The target was the molybdopterin synthase sulfur carrier subunit from Actinomycetes.

Target sequence: MTNDVYSPEPGASRAPSGDEGGTGLVVRVRYFAGARAAAGTAEESVQLPVGSTVHDAVAAMRARHGEGLSRVLAASSFLVDGVAVRDRSVVLSDGSGLDVLPPFAGG

Starting nanobody, numbered sequentially along the chain: QVQLVESGGGLVQAGGSLRLSCAASGITDIIFFMAWYRQDPGKQRALVARIFIDGEIYYDDSVKGRFTISRDNAKNTVHLQMNSLKPEDTAVYYCNAVTKGRFESYWGQGTQVTVSS

The two are predicted to dock like this:
């Protein structure tokens, strides 16, 4: 049994995050093992609208990288700030870390 | 019962070193990886370093070359050697373990690291 609510909603902001005047969030994506090979990088930042979910982040990653990564992502497990993602509808926060872990990676 | 117990935190001057340790007990599944996260006040936990069951290691860019993660299989313990510490390394550091079979995430209670100038 895991309750994975680990961060409160961000507080009120005096200025938008990201670009000046922007209303988005930045997700730091880390690719491990076969996902790193498929993505061609160990990590990258993905900018998404406020309210975006893991599902939305995965869609953005597929759009950026193409078919090879898409196949790996379909089989991967994910962590958001170290918490296991059971349902991709989990909402992301600005600065969230999203780890991509293919099956049997590292093991 | 599962327990992850951190130790080794404290107050240190900039340029100094600390060694964090985390002992895991009560986990019956294979531990896929162990990791150290940090949390600044008002911020989300952030991954600092991770060591997988096969020995593969990840470091955040901000700590590469200064921090070393290691695992002692005989004691089921993970360590974080923190060298050349800077005031921005000040945070609560949490030990994390994720199991392979059930993909469950466990956390310690955290240990404070404070780096003074």
């Amino acid at each position: 049994m895991t309750n994975d609510v680990y961060s409160p909603e961000p507080g009120a902001s005096r200025a938008p995050s990201g670009d000046e005047g922007g209303t988005g969030l930045v997700v730091r994506v880390r690719y491990f093992a076969g996902a790193r090979a498929a993505a061609g990088t160990a990590e990258e930042s993905v900018q998404l609208p406020v309210g975006s979910t893991v599902h939305d982040a995965v869609a953005a990653m597929r759009a950026r990288h193409g078919e090879g990564l898409s196949r790996v992502l379909a089989a991967s497990s994910f962590l958001v700030d170290g918490v296991a993602v059971r349902d991709r509808s989990v909402v992301l926060s600005d600065g969230s870390g999203l780890d991509v872990l293919p099956p049997f990676a590292g093991g | 019962q599962v327990q992850l117990v951190e130790s080794g935190g404290g107050l240190v001057q900039a340029g100094g070193s600390l060694r964090l340790s985390c002992a895991a007990s009560g986990i019956t599944d294979i531990i896929f990886f162990m990791a150290w996260y940090r949390q600044d006040p008002g911020k989300q936990r952030a991954l600092v370093a991770r060591i997988f069951i096969d020995g593969e290691i990840y470091y955040d860019d901000s700590v590469k070359g200064r921090f070393t993660i290691s695992r002692d299989n005989a004691k089921n313990t993970v360590h974080l050697q923190m060298n050349s510490l800077k005031p921005e390394d000040t945070a609560v550091y949490y030990c994390n373990a994720v199991t392979k079979g059930r993909f469950e995430s466990y956390w310690g209670q955290g240990t404070q690291v404070t780096v003074s100038s």

All structures, and all judgments of whether a mutation improved, impaired or preserved binding, came from computation rather than measurement.

## Step 1: Lys100Leu

Lys100Leu, in the binder's CDR3, ranked worse than the starting design, which remained the parent sequence. The lysine had only grazed target Phe104 and Gly107, and the leucine variant could not be placed reliably, so the contacts did not explain the decline.

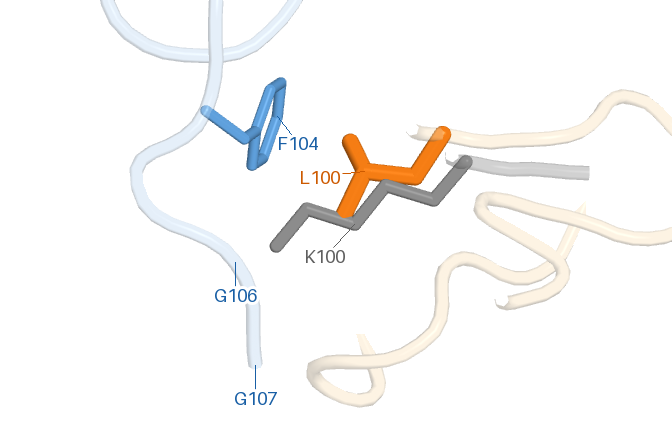
Lys100Leu near target Phe104, Gly106 and Gly107, with the old side chain in gray, the new one in orange and target residues in blue. Throughout, dashed lines are the polar contacts of just the one model drawn; a bond that most other predictions lack is treated as absent in the text.

## Step 2: Phe32Asp

Phe32Asp, in CDR1, was computed to be favorable and was carried forward. Neither side chain made a lasting contact with the target, so the benefit was probably indirect. Elsewhere, binder Lys100 settled against target Phe104, while binder Gln44 lost its hydrogen bond to the backbone of target Ser96.

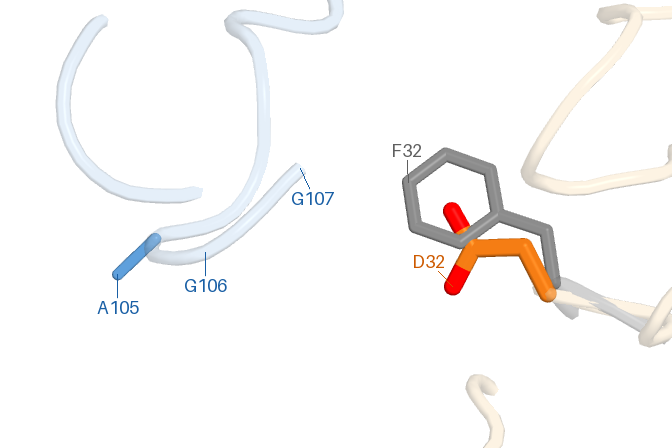
Binder Phe32Asp with target Ala105, Gly106 and Gly107.

## Step 3: Ile57Leu

Ile57Leu, in CDR2, ranked about level with the parent sequence and was not kept. Neither isomer engaged the target steadily. The neighboring binder Tyr58 lost its hydrogen bond to target Glu43, apparently at little cost.

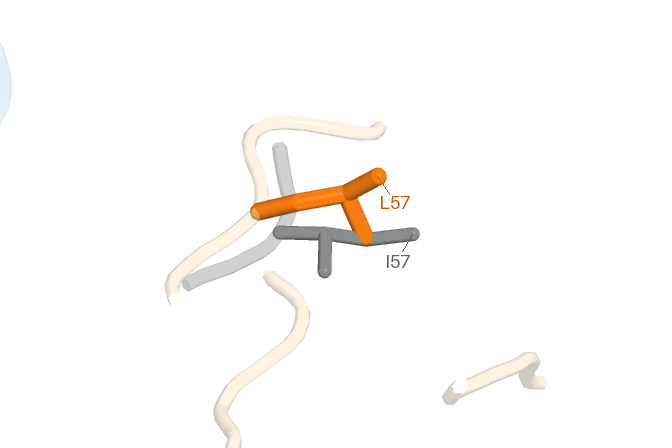
Ile57Leu, with no target residue near enough to draw.

## Step 4: Arg102Gly

Arg102Gly, in CDR3, was predicted to weaken binding greatly and was dropped. The arginine had hydrogen-bonded to target Arg86 through its own backbone, and the variant had no dependable pose. Glycine can make the same bond, so the loss may have come from added flexibility in the loop.

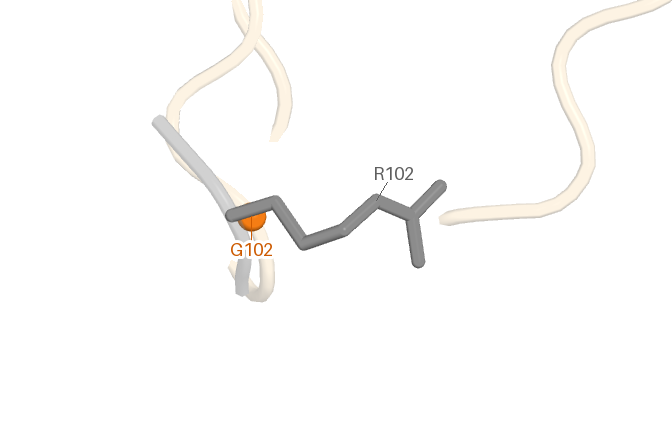
Arg102Gly, shown without target residues because none lay close enough.

## Step 5: Ser105Thr

With Ser105Thr in CDR3, the binder was less likely to bind, by the model, and serine stayed. Serine had hydrogen-bonded to the backbone of target Gly82, whereas threonine bonded to that of Ala84 and leaned on Val83. Binder Phe103 also lost contact with target Phe78, suggesting that the extra methyl group nudged the loop out of position.

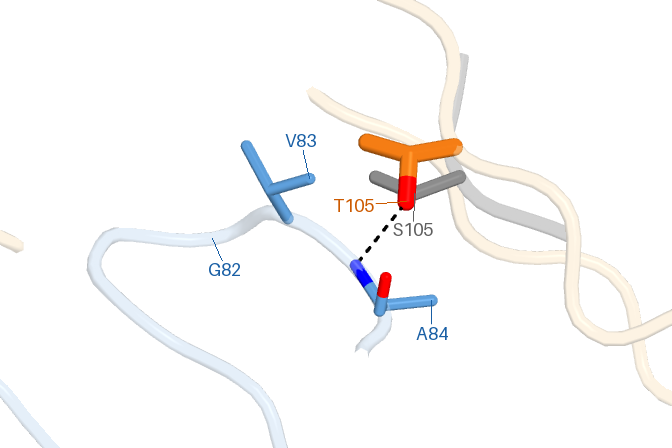
Ser105Thr beside target Gly82, Val83 and Ala84.

## Step 6: Tyr58Phe and Asn96Tyr

Tyr58Phe in CDR2 and Asn96Tyr in CDR3 together ranked far worse and were discarded. Binder Tyr58 had hydrogen-bonded to target Arg30 and Glu43 while resting against Arg30 and Phe32, and binder Asn96 had just brushed target Gly82. No reliable complex emerged. The missing hydroxyl, the added bulk at position 96, or both could have been responsible.

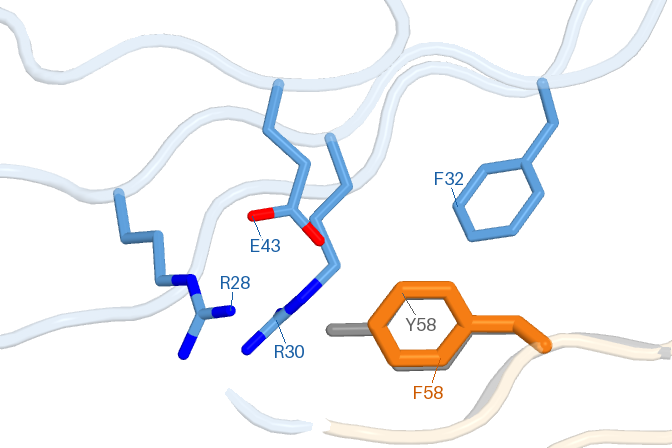
Tyr58Phe laid onto the parent's pose, with target Arg28, Arg30, Phe32 and Glu43.

## Step 7: Val98Ile

Val98Ile, in CDR3, was computed to be strongly unfavorable, so valine was retained. Both side chains lay against target Leu79, but binder Lys100 lost its contact with target Phe104. The site may have had little room for an extra carbon, although the contacts hardly accounted for so large a penalty.

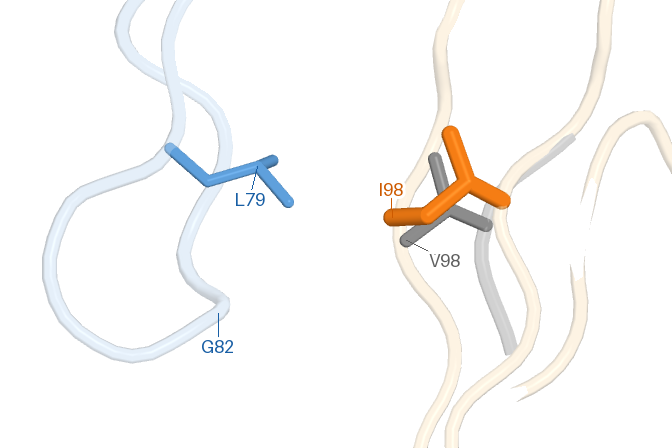
Val98Ile next to target Leu79 and Gly82.

## Step 8: Asp32Leu and Phe103Lys

Pairing Asp32Leu in CDR1 with Phe103Lys in CDR3 was expected to hurt badly, and neither was kept. Binder Asp32 had no stable target contact, but Phe103 had nestled among target Ser77, Phe78, Leu79, Ala84 and Leu101, with its backbone hydrogen-bonded to Arg86. The variant could not be positioned with confidence. A charge would plausibly suit that largely nonpolar patch poorly, though this step did not separate the two mutations.

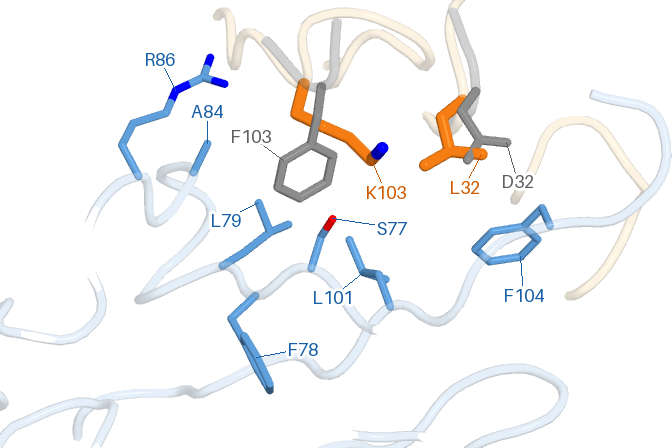
Phe103Lys and Asp32Leu, with target residues including Phe78, Leu79, Leu101 and Phe104.

## Step 9: Ile30Pro and Phe33Ser

The CDR1 mutations Ile30Pro and Phe33Ser ranked better together, and both entered the parent sequence. Position 30 had no persistent target contact before or after, and serine gave up the phenylalanine's packing against target Leu79 and Leu101. Binder Glu104 gained a salt bridge to target Arg86, while binder Arg50 lost its bridge to target Asp99 and binder Lys100 eased off target Phe104. A reshaped CDR1 may have let CDR3 sit better, but neither mutation could be credited alone.

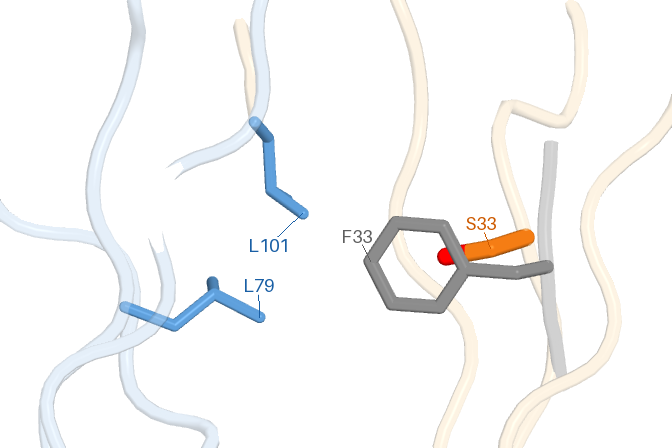
Phe33Ser with target Leu79 and Leu101.

## Step 10: Arg50Lys and Arg102Gly

Arg50Lys in CDR2, combined with Arg102Gly in CDR3, left the design far less likely to bind, by the model, and was rejected. Binder Arg50 had only skimmed target Leu79 and Gly82, while binder Arg102 had made its backbone bond to target Arg86. No trustworthy pose was found. Arg102Gly had been damaging alone and could have sufficed here, leaving the lysine's effect unknown.

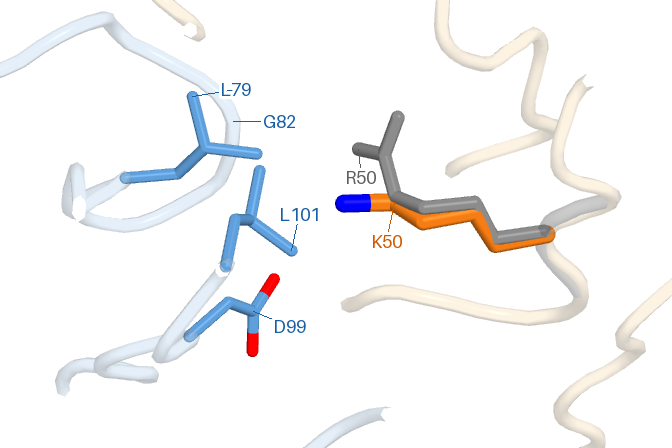
Arg50Lys laid onto the parent's pose, with target Leu79, Gly82, Asp99 and Leu101.

## Step 11: Phe103Arg

Phe103Arg was predicted to weaken binding sharply and was set aside. The binder adopted a different pose, away from the phenylalanine's patch around target Leu79. There the arginine formed a salt bridge with target Glu44, lay against Thr41 and Glu44, and made hydrogen bonds involving Ala39, Arg64 and His65. These polar contacts apparently could not replace the aromatic packing.

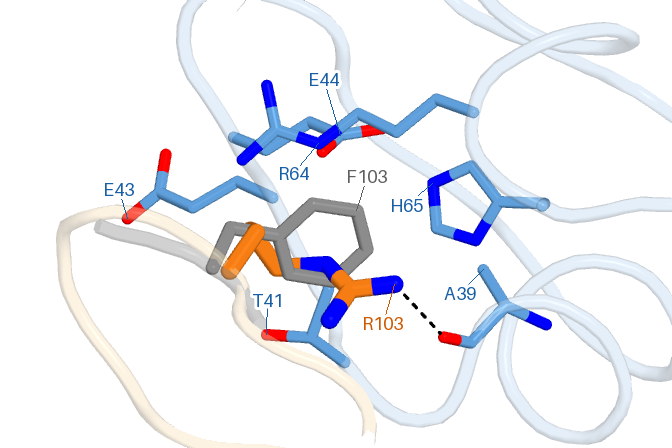
Phe103Arg with the old binder laid onto the new pose, near target Ala39, Thr41, Glu44, Arg64 and His65.

## Step 12: Phe103Trp

Phe103Trp ranked far below the parent sequence, which stood unchanged. Tryptophan still touched target Ser77, Phe78, Leu79, Ala84 and Leu101 and added a hydrogen bond to the Phe78 backbone, but its own backbone no longer bonded to Arg86. The larger ring may have displaced the main chain, suggesting that size mattered as well as aromatic character.

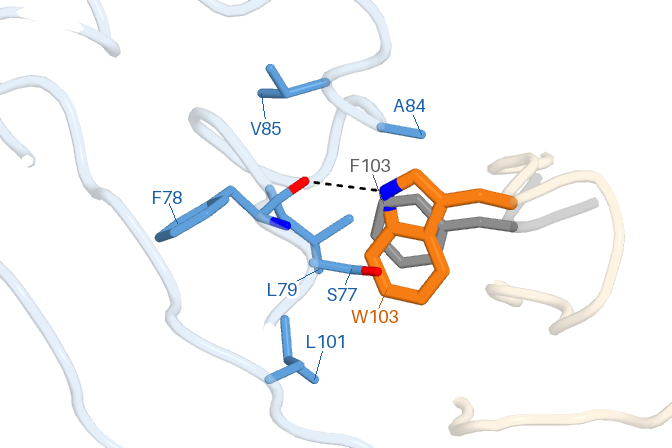
Phe103Trp among target Ser77, Phe78, Leu79, Ala84, Val85 and Leu101.

## Step 13: Asp54Asn

Asp54Asn, in CDR2, was computed to be highly unfavorable and was not adopted. The aspartate had rested against target Phe104, and the asparagine variant yielded no convincing pose. The mutation removed a charge while preserving shape, but no salt bridge had been seen there, so the cause remained unclear.

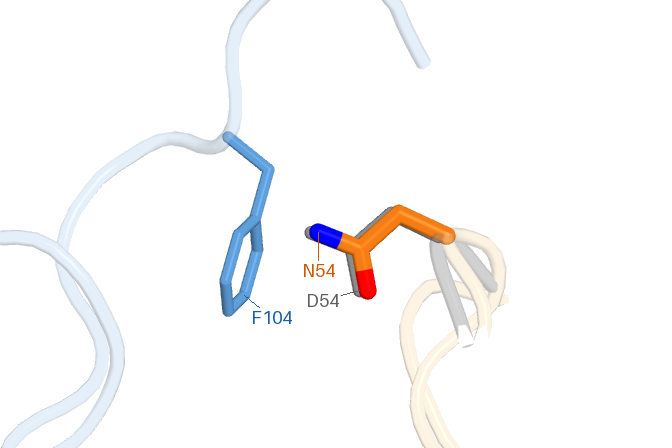
Asp54Asn laid onto the parent's pose, beside target Phe104.

## Step 14: Lys100Leu

Lys100Leu, made on the current parent sequence, was predicted to strengthen binding and was kept. Lysine had scarcely reached target Gly107, whereas leucine packed against target Phe104, a natural partner for a nonpolar side chain. Binder Ile53 also replaced Asp54 in contact with that ring. The same mutation had ranked worse in step 1, so its value seemed to depend on the CDR1 mutations acquired since.

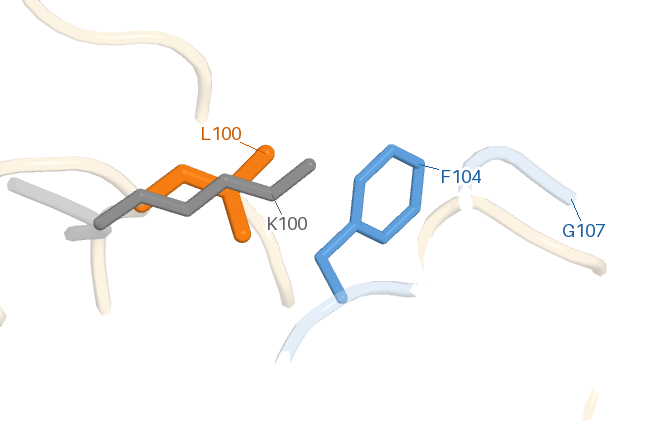
Lys100Leu with target Phe104 and Gly107.

## Step 15: Phe103Lys

On its own, Phe103Lys was expected to hurt severely, and phenylalanine stayed. The pose changed, with lysine leaving the nonpolar patch to touch and hydrogen-bond to target Thr41 and to bond to the backbone of Glu43. As with arginine, the original site appeared not to accommodate a positive charge.

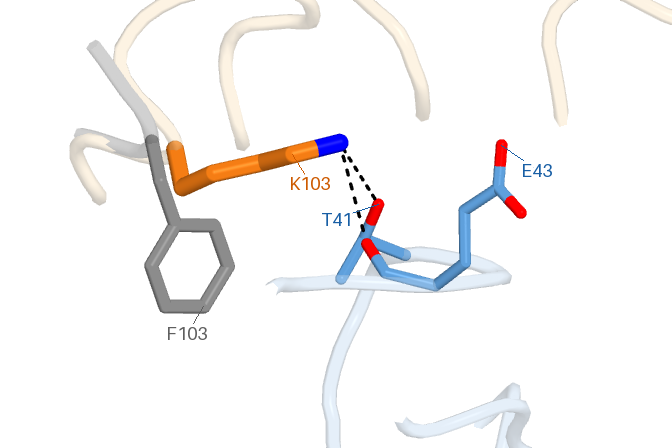
Phe103Lys with the old binder laid onto the new pose, near target Thr41 and Glu43.

## Step 16: Tyr58Asp and Phe103Arg

The combination of Tyr58Asp and Phe103Arg ranked far worse and was dropped. It replaced the binder's ring against target Arg30 and Phe32, and its ring in the Leu79 patch, with charged groups, and no pose could be assigned confidently. Phe103Arg had already fared badly alone, so the aspartate's share was uncertain.

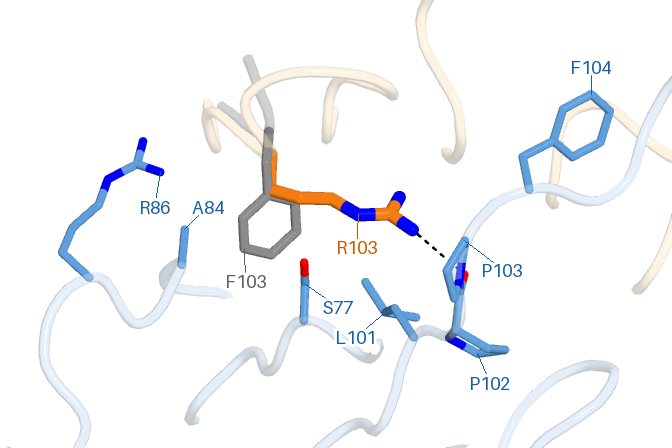
Phe103Arg with target residues including Ser77, Ala84, Arg86 and Leu101.

## Step 17: Phe103Leu

By the model, Phe103Leu made binding much less likely, and it was not retained. Leucine kept the contacts with target Ser77 and Ala84 and the backbone bond to Arg86, but no longer reached Phe78, Leu79 or Leu101. Binder Asp61 also came near the like-charged target Glu43. A smaller nonpolar side chain apparently could not fill the site.

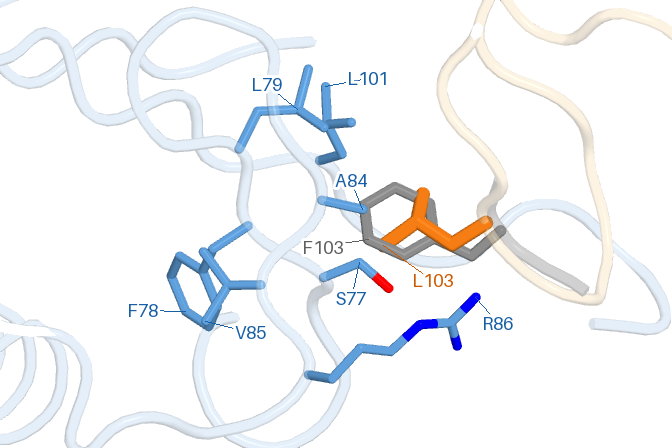
Phe103Leu among target Ser77, Phe78, Leu79, Ala84, Arg86 and Leu101.

## Step 18: Tyr58Phe and Val98Ile

Together, Tyr58Phe and Val98Ile were computed to be very unfavorable, and the parent sequence was unchanged. Phenylalanine preserved the packing against target Arg30 and Phe32 but lost the hydrogen bonds to Arg30 and Glu43. Isoleucine still met target Leu79, and binder Asp61 approached target Glu43, a possible repulsion. Because Val98Ile had been costly alone, the decline could not be assigned to the missing hydroxyl.

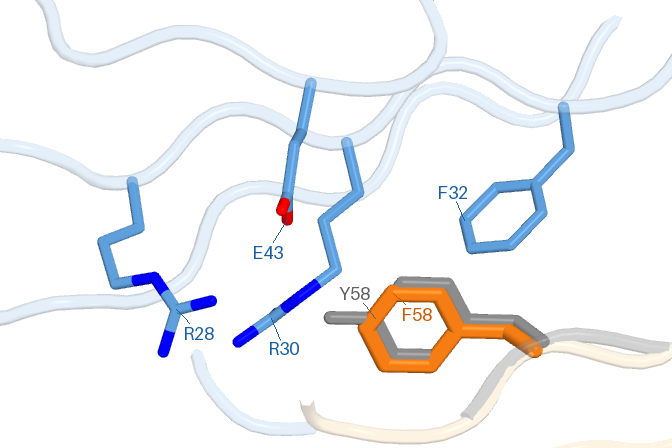
Tyr58Phe with target Arg28, Arg30, Phe32 and Glu43.

## What the predictions favored

The best design came from step 14 and carried Ile30Pro, Phe32Asp, Phe33Ser and Lys100Leu. It ranked far better than the start and had a confidently predicted interface.

Final sequence: QVQLVESGGGLVQAGGSLRLSCAASGITDPIDSMAWYRQDPGKQRALVARIFIDGEIYYDDSVKGRFTISRDNAKNTVHLQMNSLKPEDTAVYYCNAVTLGRFESYWGQGTQVTVSS

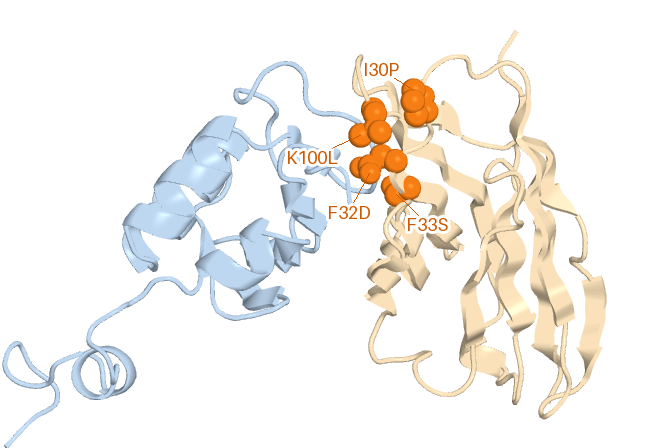
The final complex, with the target in pale blue, the binder in pale orange and side chains that differ from the start as orange spheres.

Above all, the predictions favored phenylalanine at binder position 103, filling the patch formed by target Ser77, Phe78, Leu79, Ala84 and Leu101. Larger, smaller and positively charged replacements all ranked far worse. Around it, they favored a compact Val98 against target Leu79, a small Ser105 bonded to target Gly82, and arginine over glycine at position 102. Binder Glu104 paired with target Arg86.

The rest of the modelled interface placed binder Tyr37 and Trp107 at target Gly82, and binder Phe52 and Tyr58 against target Phe32. The binder's acidic Glu56 and Asp60 paired with target Arg36 and Arg28, respectively. Of these binder residues only Tyr58 was varied, and never alone, so keeping it was the cautious reading.

The gains came from remodelling CDR1 and then setting a nonpolar leucine at position 100 against target Phe104. The predictions argued against assuming that such a gain transfers between backgrounds, or that a conservative mutation is safe: Val98Ile, Asp54Asn and, to a lesser degree, Ser105Thr were each expected to hurt.